Nanobody designs against a bacterial AsnC family transcriptional regulator

A tyrosine on a helix marks the modelled binding site on the target, a bacterial AsnC family transcriptional regulator. An aspartate and an arginine follow closely in the sequence, and a nearby strand extends the site. Every structure here is predicted, and each verdict on binding comes from scoring those predicted interfaces, with nothing measured.

Target sequence: MATAMVLVTADPGKDRKVAQELKKIKGIEGVCLVSGLYDVVATVRGGSAEDILGTVYDKIRALPGVRGSHTMFCLEV

Starting nanobody (VHH) sequence: QVQLQESGGGLVQAGGSLRLSCAASGSLFENSPMGWYRQAPGKQREFVAISSGERVLLAGSVKGRFTISRDNAKNTVYLQMNSLEPEDTAVYYCNVDVMDLFYWGQGTQVTVSA

The predicted pose of the binder on its target:
Amino acid sequence: MATAMVLVTADPGKDRKVAQELKKIKGIEGVCLVSGLYDVVATVRGGSAEDILGTVYDKIRALPGVRGSHTMFCLEV
Amino acid sequence: QVQLQESGGGLVQAGGSLRLSCAASGSLFENSPMGWYRQAPGKQREFVAISSGERVLLAGSVKGRFTISRDNAKNTVYLQMNSLEPEDTAVYYCNVDVMDLFYWGQGTQVTVSA
Repeated sequence: MATAMVLVTADPGKDRKVAQELKKIKGIEGVCLVSGLYDVVATVRGGSAEDILGTVYDKIRALPGVRGSHTMFCLEV
Repeated sequence: QVQLQESGGGLVQAGGSLRLSCAASGSLFENSPMGWYRQAPGKQREFVAISSGERVLLAGSVKGRFTISRDNAKNTVYLQMNSLEPEDTAVYYCNVDVMDLFYWGQGTQVTVSA
């Protein structure tokens, strides 16, 4: 079981819509609107790092209103 | 800014092959991920392939039929599409990721007839 934090940049005015759509994606457990360089942070889980990257490329990056993303894999402590 | 120019689309019969090209210009990093997405009429845009440094990832639906490659001297990514099926018909978009921001080309139409 793998976990990542995915930082998302949205088109202007689209951050709330992007956050709501992210919440619908299987494997996403938490979504927050944030300030700073990114607009949304999502916690993504999967069976492996490859599963998480599949979610990023297939679901997150393809989502209307997403301008960019950065994936940070987590080590659980 | 990054500008992307796709080429190589067209009409082909099922079982045929096409090679798409995407030349990038502007402020790029040598290892900026580059790849391809496609969108068929009435469907959401879907991932096809990405090349990041020495690593590539292909969507399951195209593994074994499509290959992605790069020419770093030309800042150009290629998608070799073999054994094309009518279900591959879509507008194919080039994509590059520069400092976590996505840039998209205008798209090139690929049509596969039975």

Numbering is sequential along each chain and follows no antibody scheme. At the start, binder F47, I50 and L57 gather around target Y57, and binder Y37 hydrogen bonds to its backbone. The binder's CDR3 loop reaches target R61 and the strand from R67 to H70. Each set of changes is made to the best design so far, called the working design, and ranked against it.

The first design makes the binder changes L57->R/D100->H/F102->S. In CDR2, L57 rests against target Y57. In CDR3, D100 hydrogen bonds to target Y38 and H70 and pairs backbones with S69, while F102 covers target R61 and V66 through S69 and pairs backbones with R67. The combination ranks better and becomes the working design. Binder R57 still touches target Y57 and adds a salt bridge to D58, H100 lies against target L37 and Y38, and S102 hydrogen bonds to the backbone of target R67. The framework gains contacts with target R61, A62 and P64, while binder L101 leaves target T9. The new charge pair plausibly helps, but no single change can be credited.

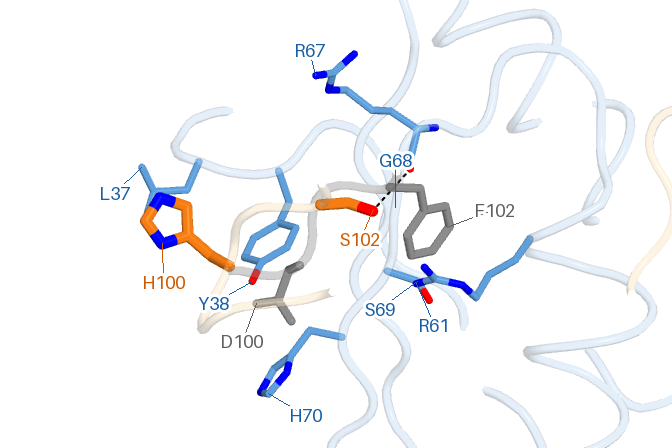
Binder F102->S and D100->H near target L37, Y38, R61 and R67 through H70, with old side chains gray, new ones orange and target residues blue. These views use one predicted model apiece and draw its polar contacts as dashes; a bond that most other predictions lack is treated as absent in the text.

The second design changes R55->S in CDR2, where the arginine forms a salt bridge with target E50. The calculation favors it, and the serine is carried forward. S55 has no consistent partner on the target, so the contacts do not explain the gain. One possibility is that holding a long, charged side chain in place costs more than this salt bridge returns.

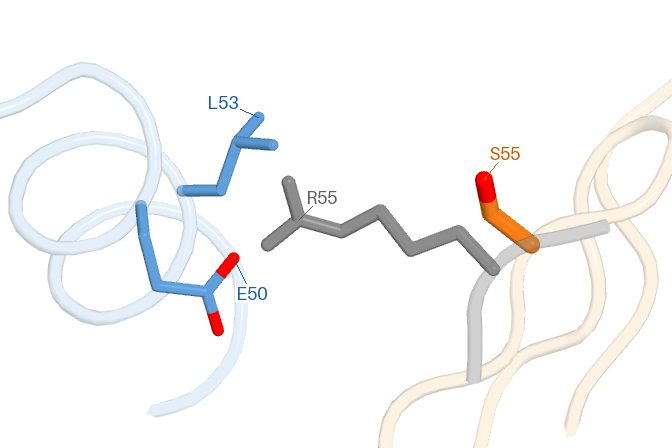
Binder R55->S beside target E50 and L53.

Next, H100->F replaces the CDR3 histidine that lies against target L37 and Y38. This design ranks far worse, and the histidine stays. The phenylalanine touches only target Y38. Its ring is larger and cannot hydrogen bond, so the position may prefer a polar side chain, although the small difference in contacts hardly accounts for so large a drop.

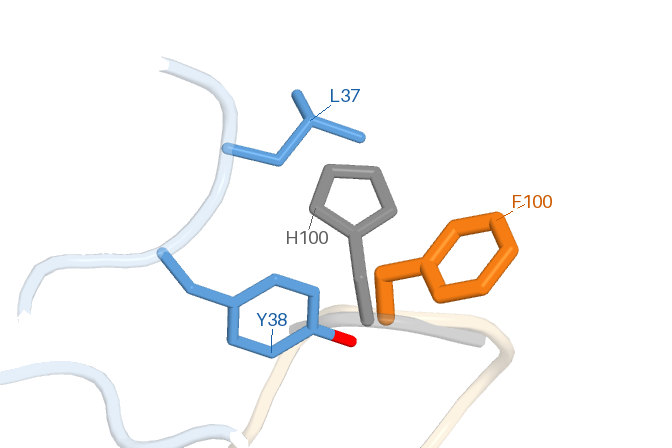
Binder H100->F beside target L37 and Y38.

The change D97->E lengthens a CDR3 side chain that forms a salt bridge with target R61. It is strongly disfavored and is dropped. The calculation no longer places the binder on the target with confidence. Since the charge is the same, the likely issue is geometry: an extra methylene may carry the carboxylate out of position.

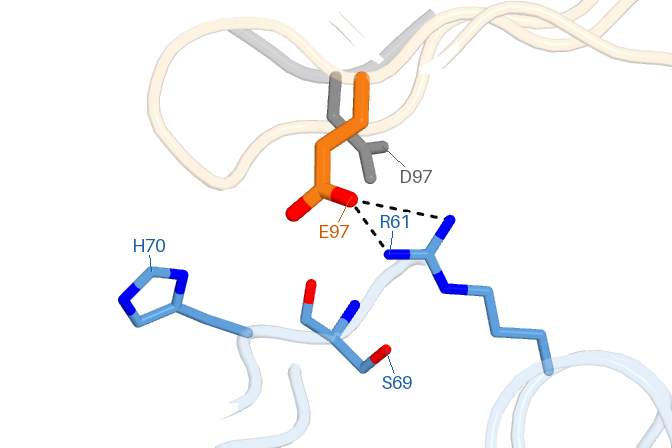
Binder D97->E with target R61, S69 and H70.

In CDR2, I50->P replaces an isoleucine that presses against target Y57. The result ranks far below the working design, which keeps I50. No reliable arrangement of the complex emerges. Proline restricts the backbone and lacks an amide hydrogen, so it may distort this stretch of the binder as well as withdrawing a nonpolar contact.

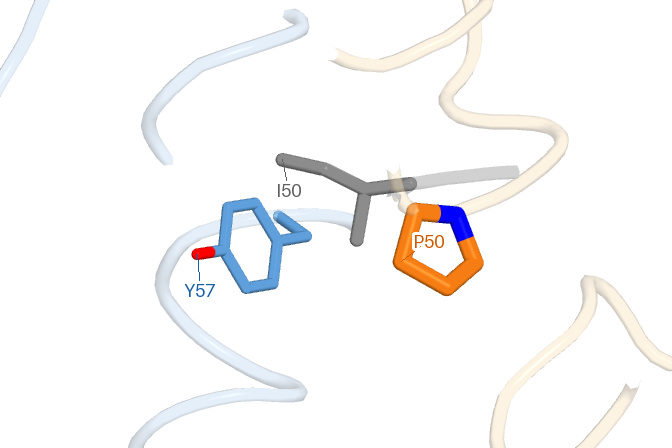
Binder I50->P near target Y57, with the variant overlaid on the earlier pose.

The sixth design introduces N95->W at the base of CDR3, where the asparagine hydrogen bonds to target R61. It ranks better and is adopted. The tryptophan contacts both target Y57 and R61, and the binder settles into a shifted position. Binder H100 now uses its backbone to hydrogen bond with target R61 and S69, and it rests against H70. Binder R45 loses hydrogen bonds to the backbone of target R61 and V66, and binder R57 gives up a salt bridge to target E50. A broad indole ring suits both an aromatic neighbor and the long arginine side chain, and that packing, with the new strand contacts, probably outweighs the losses.

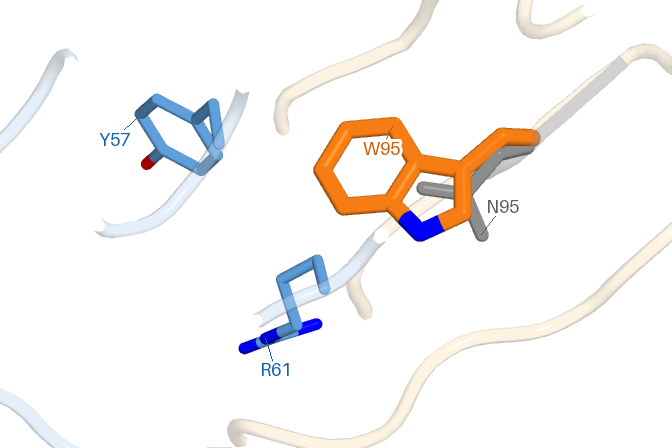
Binder N95->W with target Y57 and R61, the old binder overlaid on the new pose.

In CDR1, P33->I replaces a proline that only grazes target Y57. This change is favored by the calculation and joins the working design. I33 makes fuller contact with the tyrosine, alongside binder F47, I50 and W95. The branched hydrocarbon probably fills out the nonpolar surface around the ring.

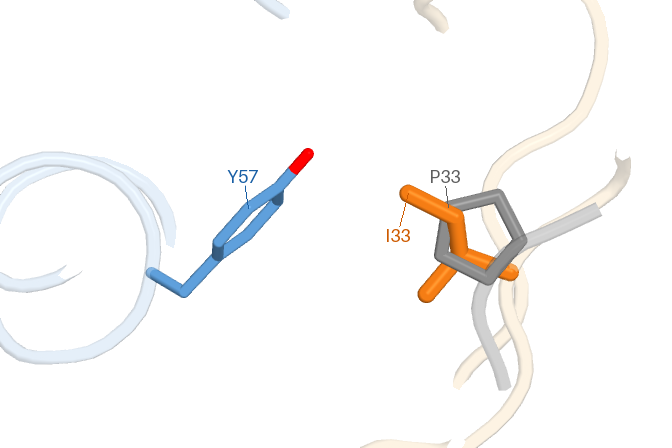
Binder P33->I beside target Y57.

The eighth design combines I50->V/R57->K/S102->D. Binder I50 touches target Y57, and binder R57 pairs with target D58. S102 by now hydrogen bonds to target R61 and makes a backbone-to-backbone hydrogen bond with R67. The trio ranks far worse and is discarded, with the binder's placement left uncertain. Valine shortens a nonpolar contact, lysine alters the reach of a charge and aspartate adds a new charge, and any of these could be responsible.

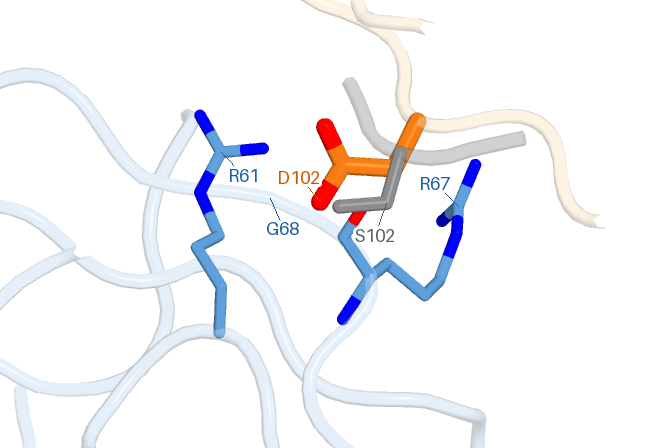
Binder S102->D near target R61, R67 and G68, overlaid on the earlier pose.

With I33->Y, an aromatic ring takes the place of the CDR1 isoleucine that contacts target Y57. The calculation strongly disfavors it, so I33 remains. There is no dependable model of the new contacts. Isoleucine outranks both proline and tyrosine here, suggesting a space that proline underfills and tyrosine crowds.

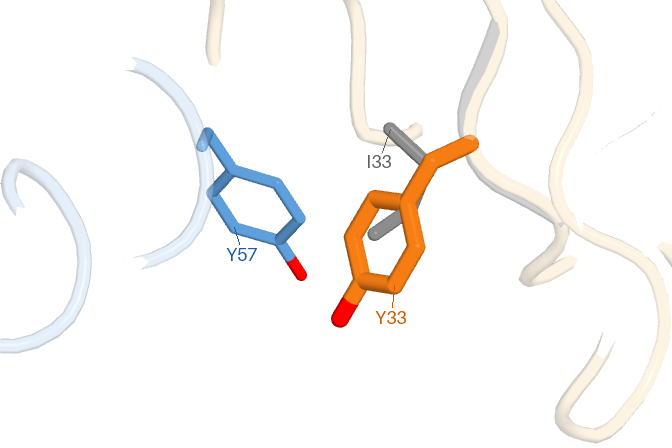
Binder I33->Y near target Y57, overlaid on the earlier pose.

The tenth design carries I33->V/D97->F/S102->V. I33 lies against target Y57, D97 forms its salt bridge with target R61, and S102 bonds to target R61 and R67. It ranks much worse, and none of the changes is kept. The predicted complex is too uncertain to inspect. Replacing two polar partners of target R61 with hydrophobic groups is a plausible cause, though the smaller residue at binder position 33 may contribute.

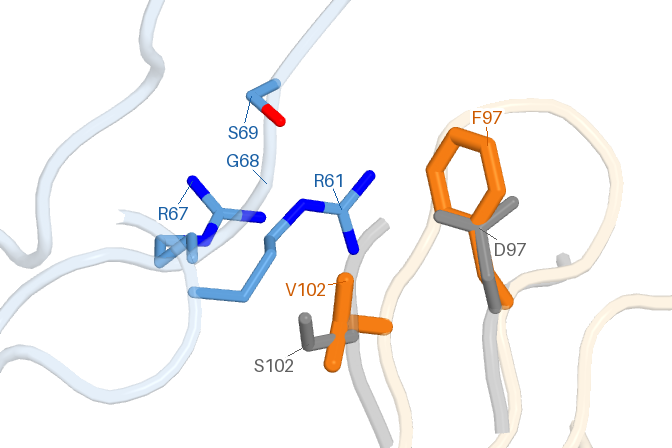
Binder S102->V and D97->F near target R61 and R67 through S69, overlaid on the earlier pose.

Another combination, R57->Y/L101->D/S102->M, alters the binder arginine paired with target D58, the leucine resting on target R67 and the serine bonded to target R61 and R67. This set is heavily disfavored, and the working design stands. The binder finds no well-defined position. Tyrosine cannot supply the lost positive charge, and any attraction between the new aspartate and target R67 appears insufficient, but the three effects cannot be separated.

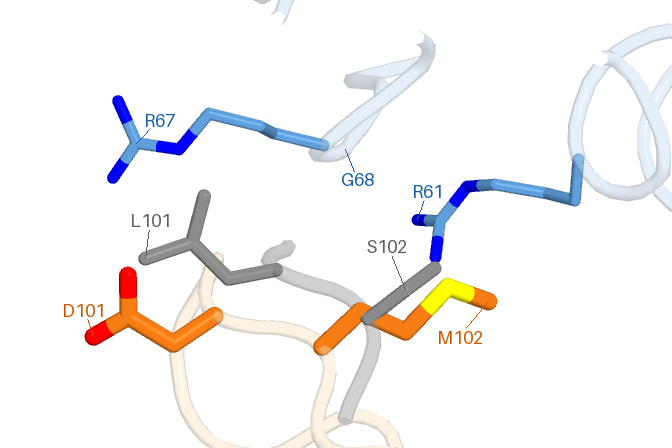
Binder S102->M and L101->D near target R61, R67 and G68, overlaid on the earlier pose.

The twelfth design is N31->L/I33->P/S102->Y. In CDR1, N31 has no lasting contact with the target and I33 meets target Y57, while S102 in CDR3 holds target R61 and R67. The design ranks far worse and is set aside, giving no trustworthy pose. Restoring proline undoes an earlier gain and probably costs something, but the share of each change is unresolved.

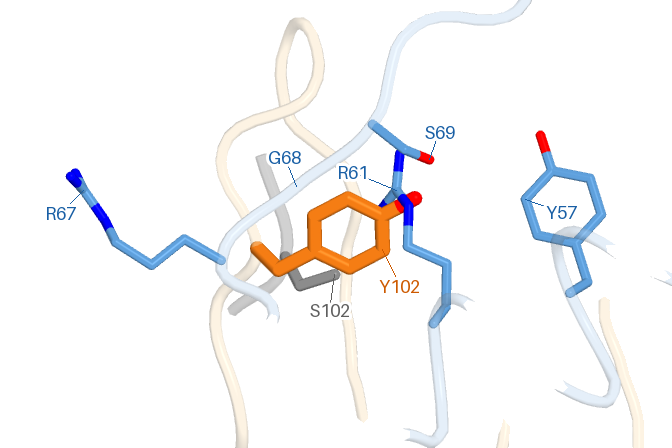
Binder S102->Y near target Y57, R61 and R67 through S69, overlaid on the earlier pose.

The single change S102->E puts an acid in place of the serine that hydrogen bonds to target R61 and R67. The calculation disfavors it by a wide margin, and serine is retained. The binder cannot be positioned reliably. Although two nearby arginines might be expected to welcome a negative charge, the glutamate may be too long to reproduce the serine's bond while the backbones stay paired.

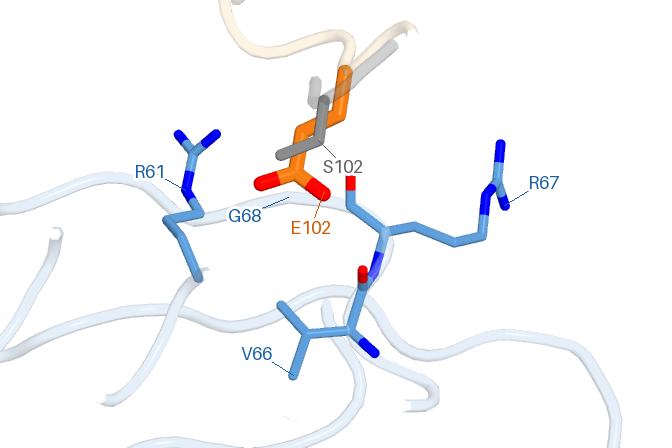
Binder S102->E near target R61 and V66 through G68, overlaid on the earlier pose.

In CDR2, R57->A trims the binder arginine that forms a salt bridge with target D58. This design ranks far worse and is not taken forward. Its docking is uncertain, and alanine has neither the reach nor the charge to engage the aspartate. The result suggests that this salt bridge matters, unlike the one that binder R55 made with target E50.

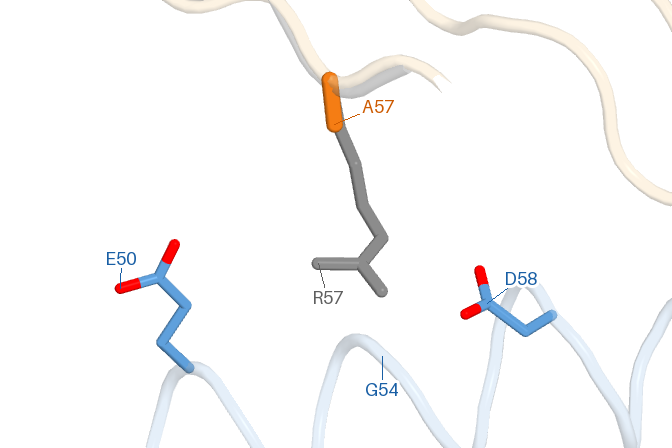
Binder R57->A near target E50, G54 and D58, overlaid on the earlier pose.

The change W95->N restores the starting residue where tryptophan contacts target Y57 and R61. It is strongly disfavored, so W95 stays. No convincing complex is predicted, which supports the inference that the indole helps to seat the binder. Earlier designs dock with N95 and P33, however, and the contacts do not explain why N95 fares so poorly alongside I33.

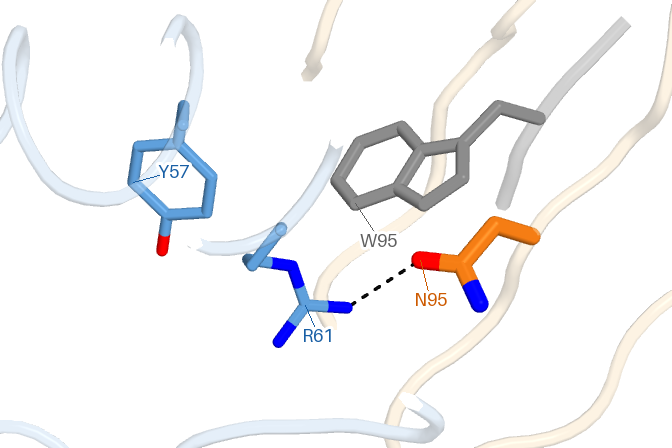
Binder W95->N beside target Y57 and R61.

The sixteenth design, I50->Y, enlarges the CDR2 residue that sits against target Y57. It ranks much worse, leaving isoleucine in place. Binder Y50 still touches that tyrosine, but the binder moves and I33 loses its contact with it. Framework contacts from Y37, Q44 and R45 also rearrange around target R61 and A62. The larger ring probably keeps its own contact at the expense of its neighbors' fit.

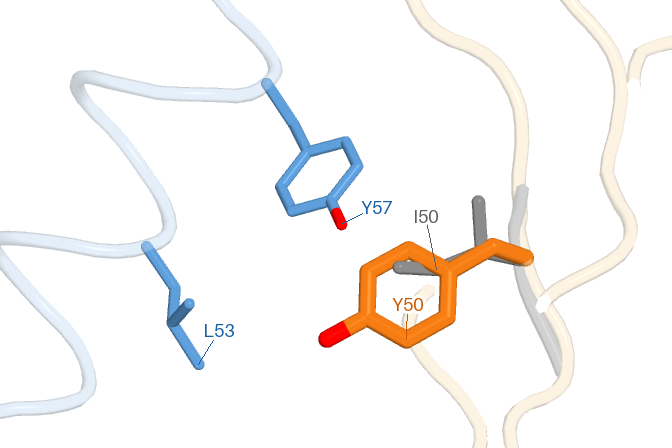
Binder I50->Y with target L53 and Y57, the old binder overlaid on the new pose.

In L28->I/G53->S/S102->Y, two residues without regular target contacts, L28 in CDR1 and G53 in CDR2, change along with the serine bonded to target R61 and R67. The calculation strongly disfavors the set, and it is dropped. The binder's orientation is unresolved. Suspicion falls on position 102, the only one directly at the interface, although the other changes could alter loop shape.

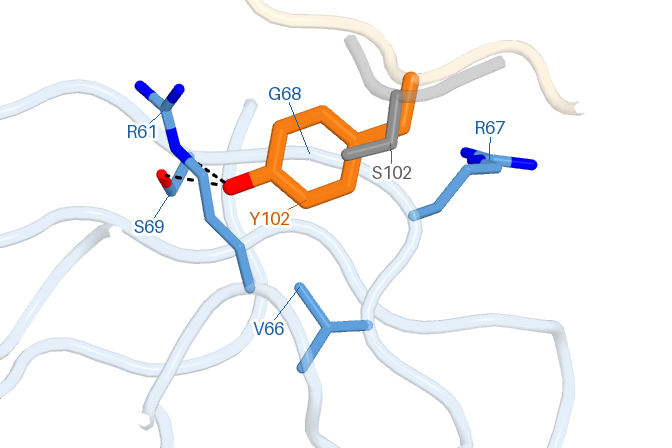
Binder S102->Y with target R61 and V66 through S69.

The eighteenth design makes S102->Y alone, replacing the same partner of target R61 and R67. It ranks far worse, and S102 is kept. Again no pose can be trusted, so the tyrosine is sufficient for a large drop and could account for both combinations that contain it. The starting design accommodates phenylalanine here, so the preference for serine probably depends on the remodelled interface, where W95 also lies against target R61.

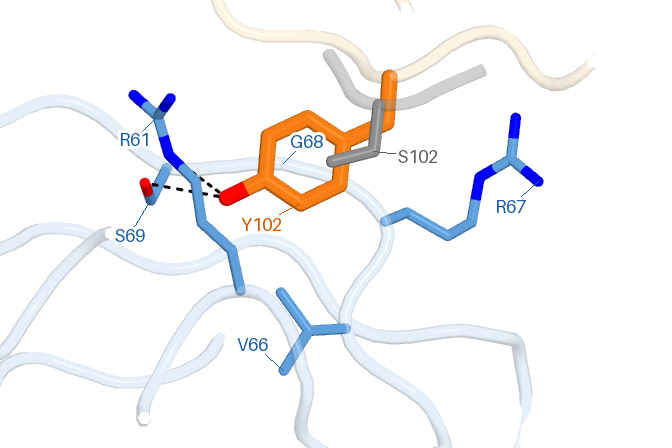
Binder S102->Y beside target R61, V66, R67, G68 and S69.

The best design overall is the seventh, which carries P33->I/R55->S/L57->R/N95->W/D100->H/F102->S. It ranks far better than the start, and its interface is predicted with confidence.

Final sequence: QVQLQESGGGLVQAGGSLRLSCAASGSLFENSIMGWYRQAPGKQREFVAISSGESVRLAGSVKGRFTISRDNAKNTVYLQMNSLEPEDTAVYYCWVDVMHLSYWGQGTQVTVSA

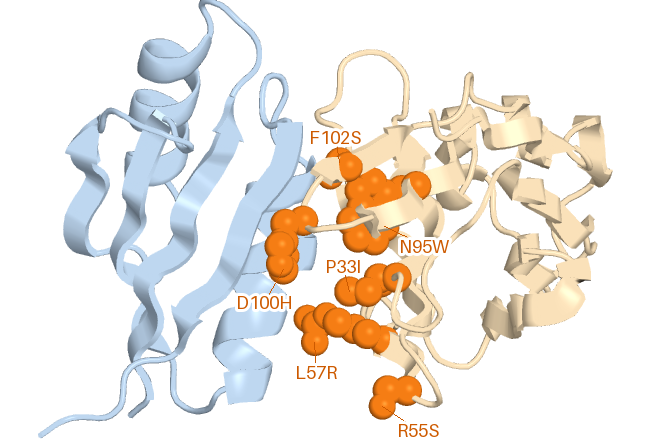
The whole final complex, with the target pale blue, the binder pale orange and side chains that differ from the start as orange spheres.

The predictions favor a binder that surrounds target Y57 with closely fitted nonpolar side chains: isoleucine at positions 33 and 50 and tryptophan at 95, beside framework F47. Around this cluster they favor arginine at binder position 57 for target D58, and aspartate at 97 and serine at 102 for target R61. Binder H100 and S102 pair their backbones with the target strand at S69 and R67, with binder L101 resting on R67. Framework Y37 and R45 add hydrogen bonds to the target's helical backbone, although these residues and F47 are never varied.

The predictions disfavor tyrosine or proline at binder positions 33 and 50, asparagine at 95, a longer acid at 97, phenylalanine at 100, glutamate or tyrosine at 102, and trimming the arginine at 57. A salt bridge to target E50 appears dispensable. For predicted binding at this site, a complementary charge or a larger hydrophobic group seems to help only where its length and shape also fit.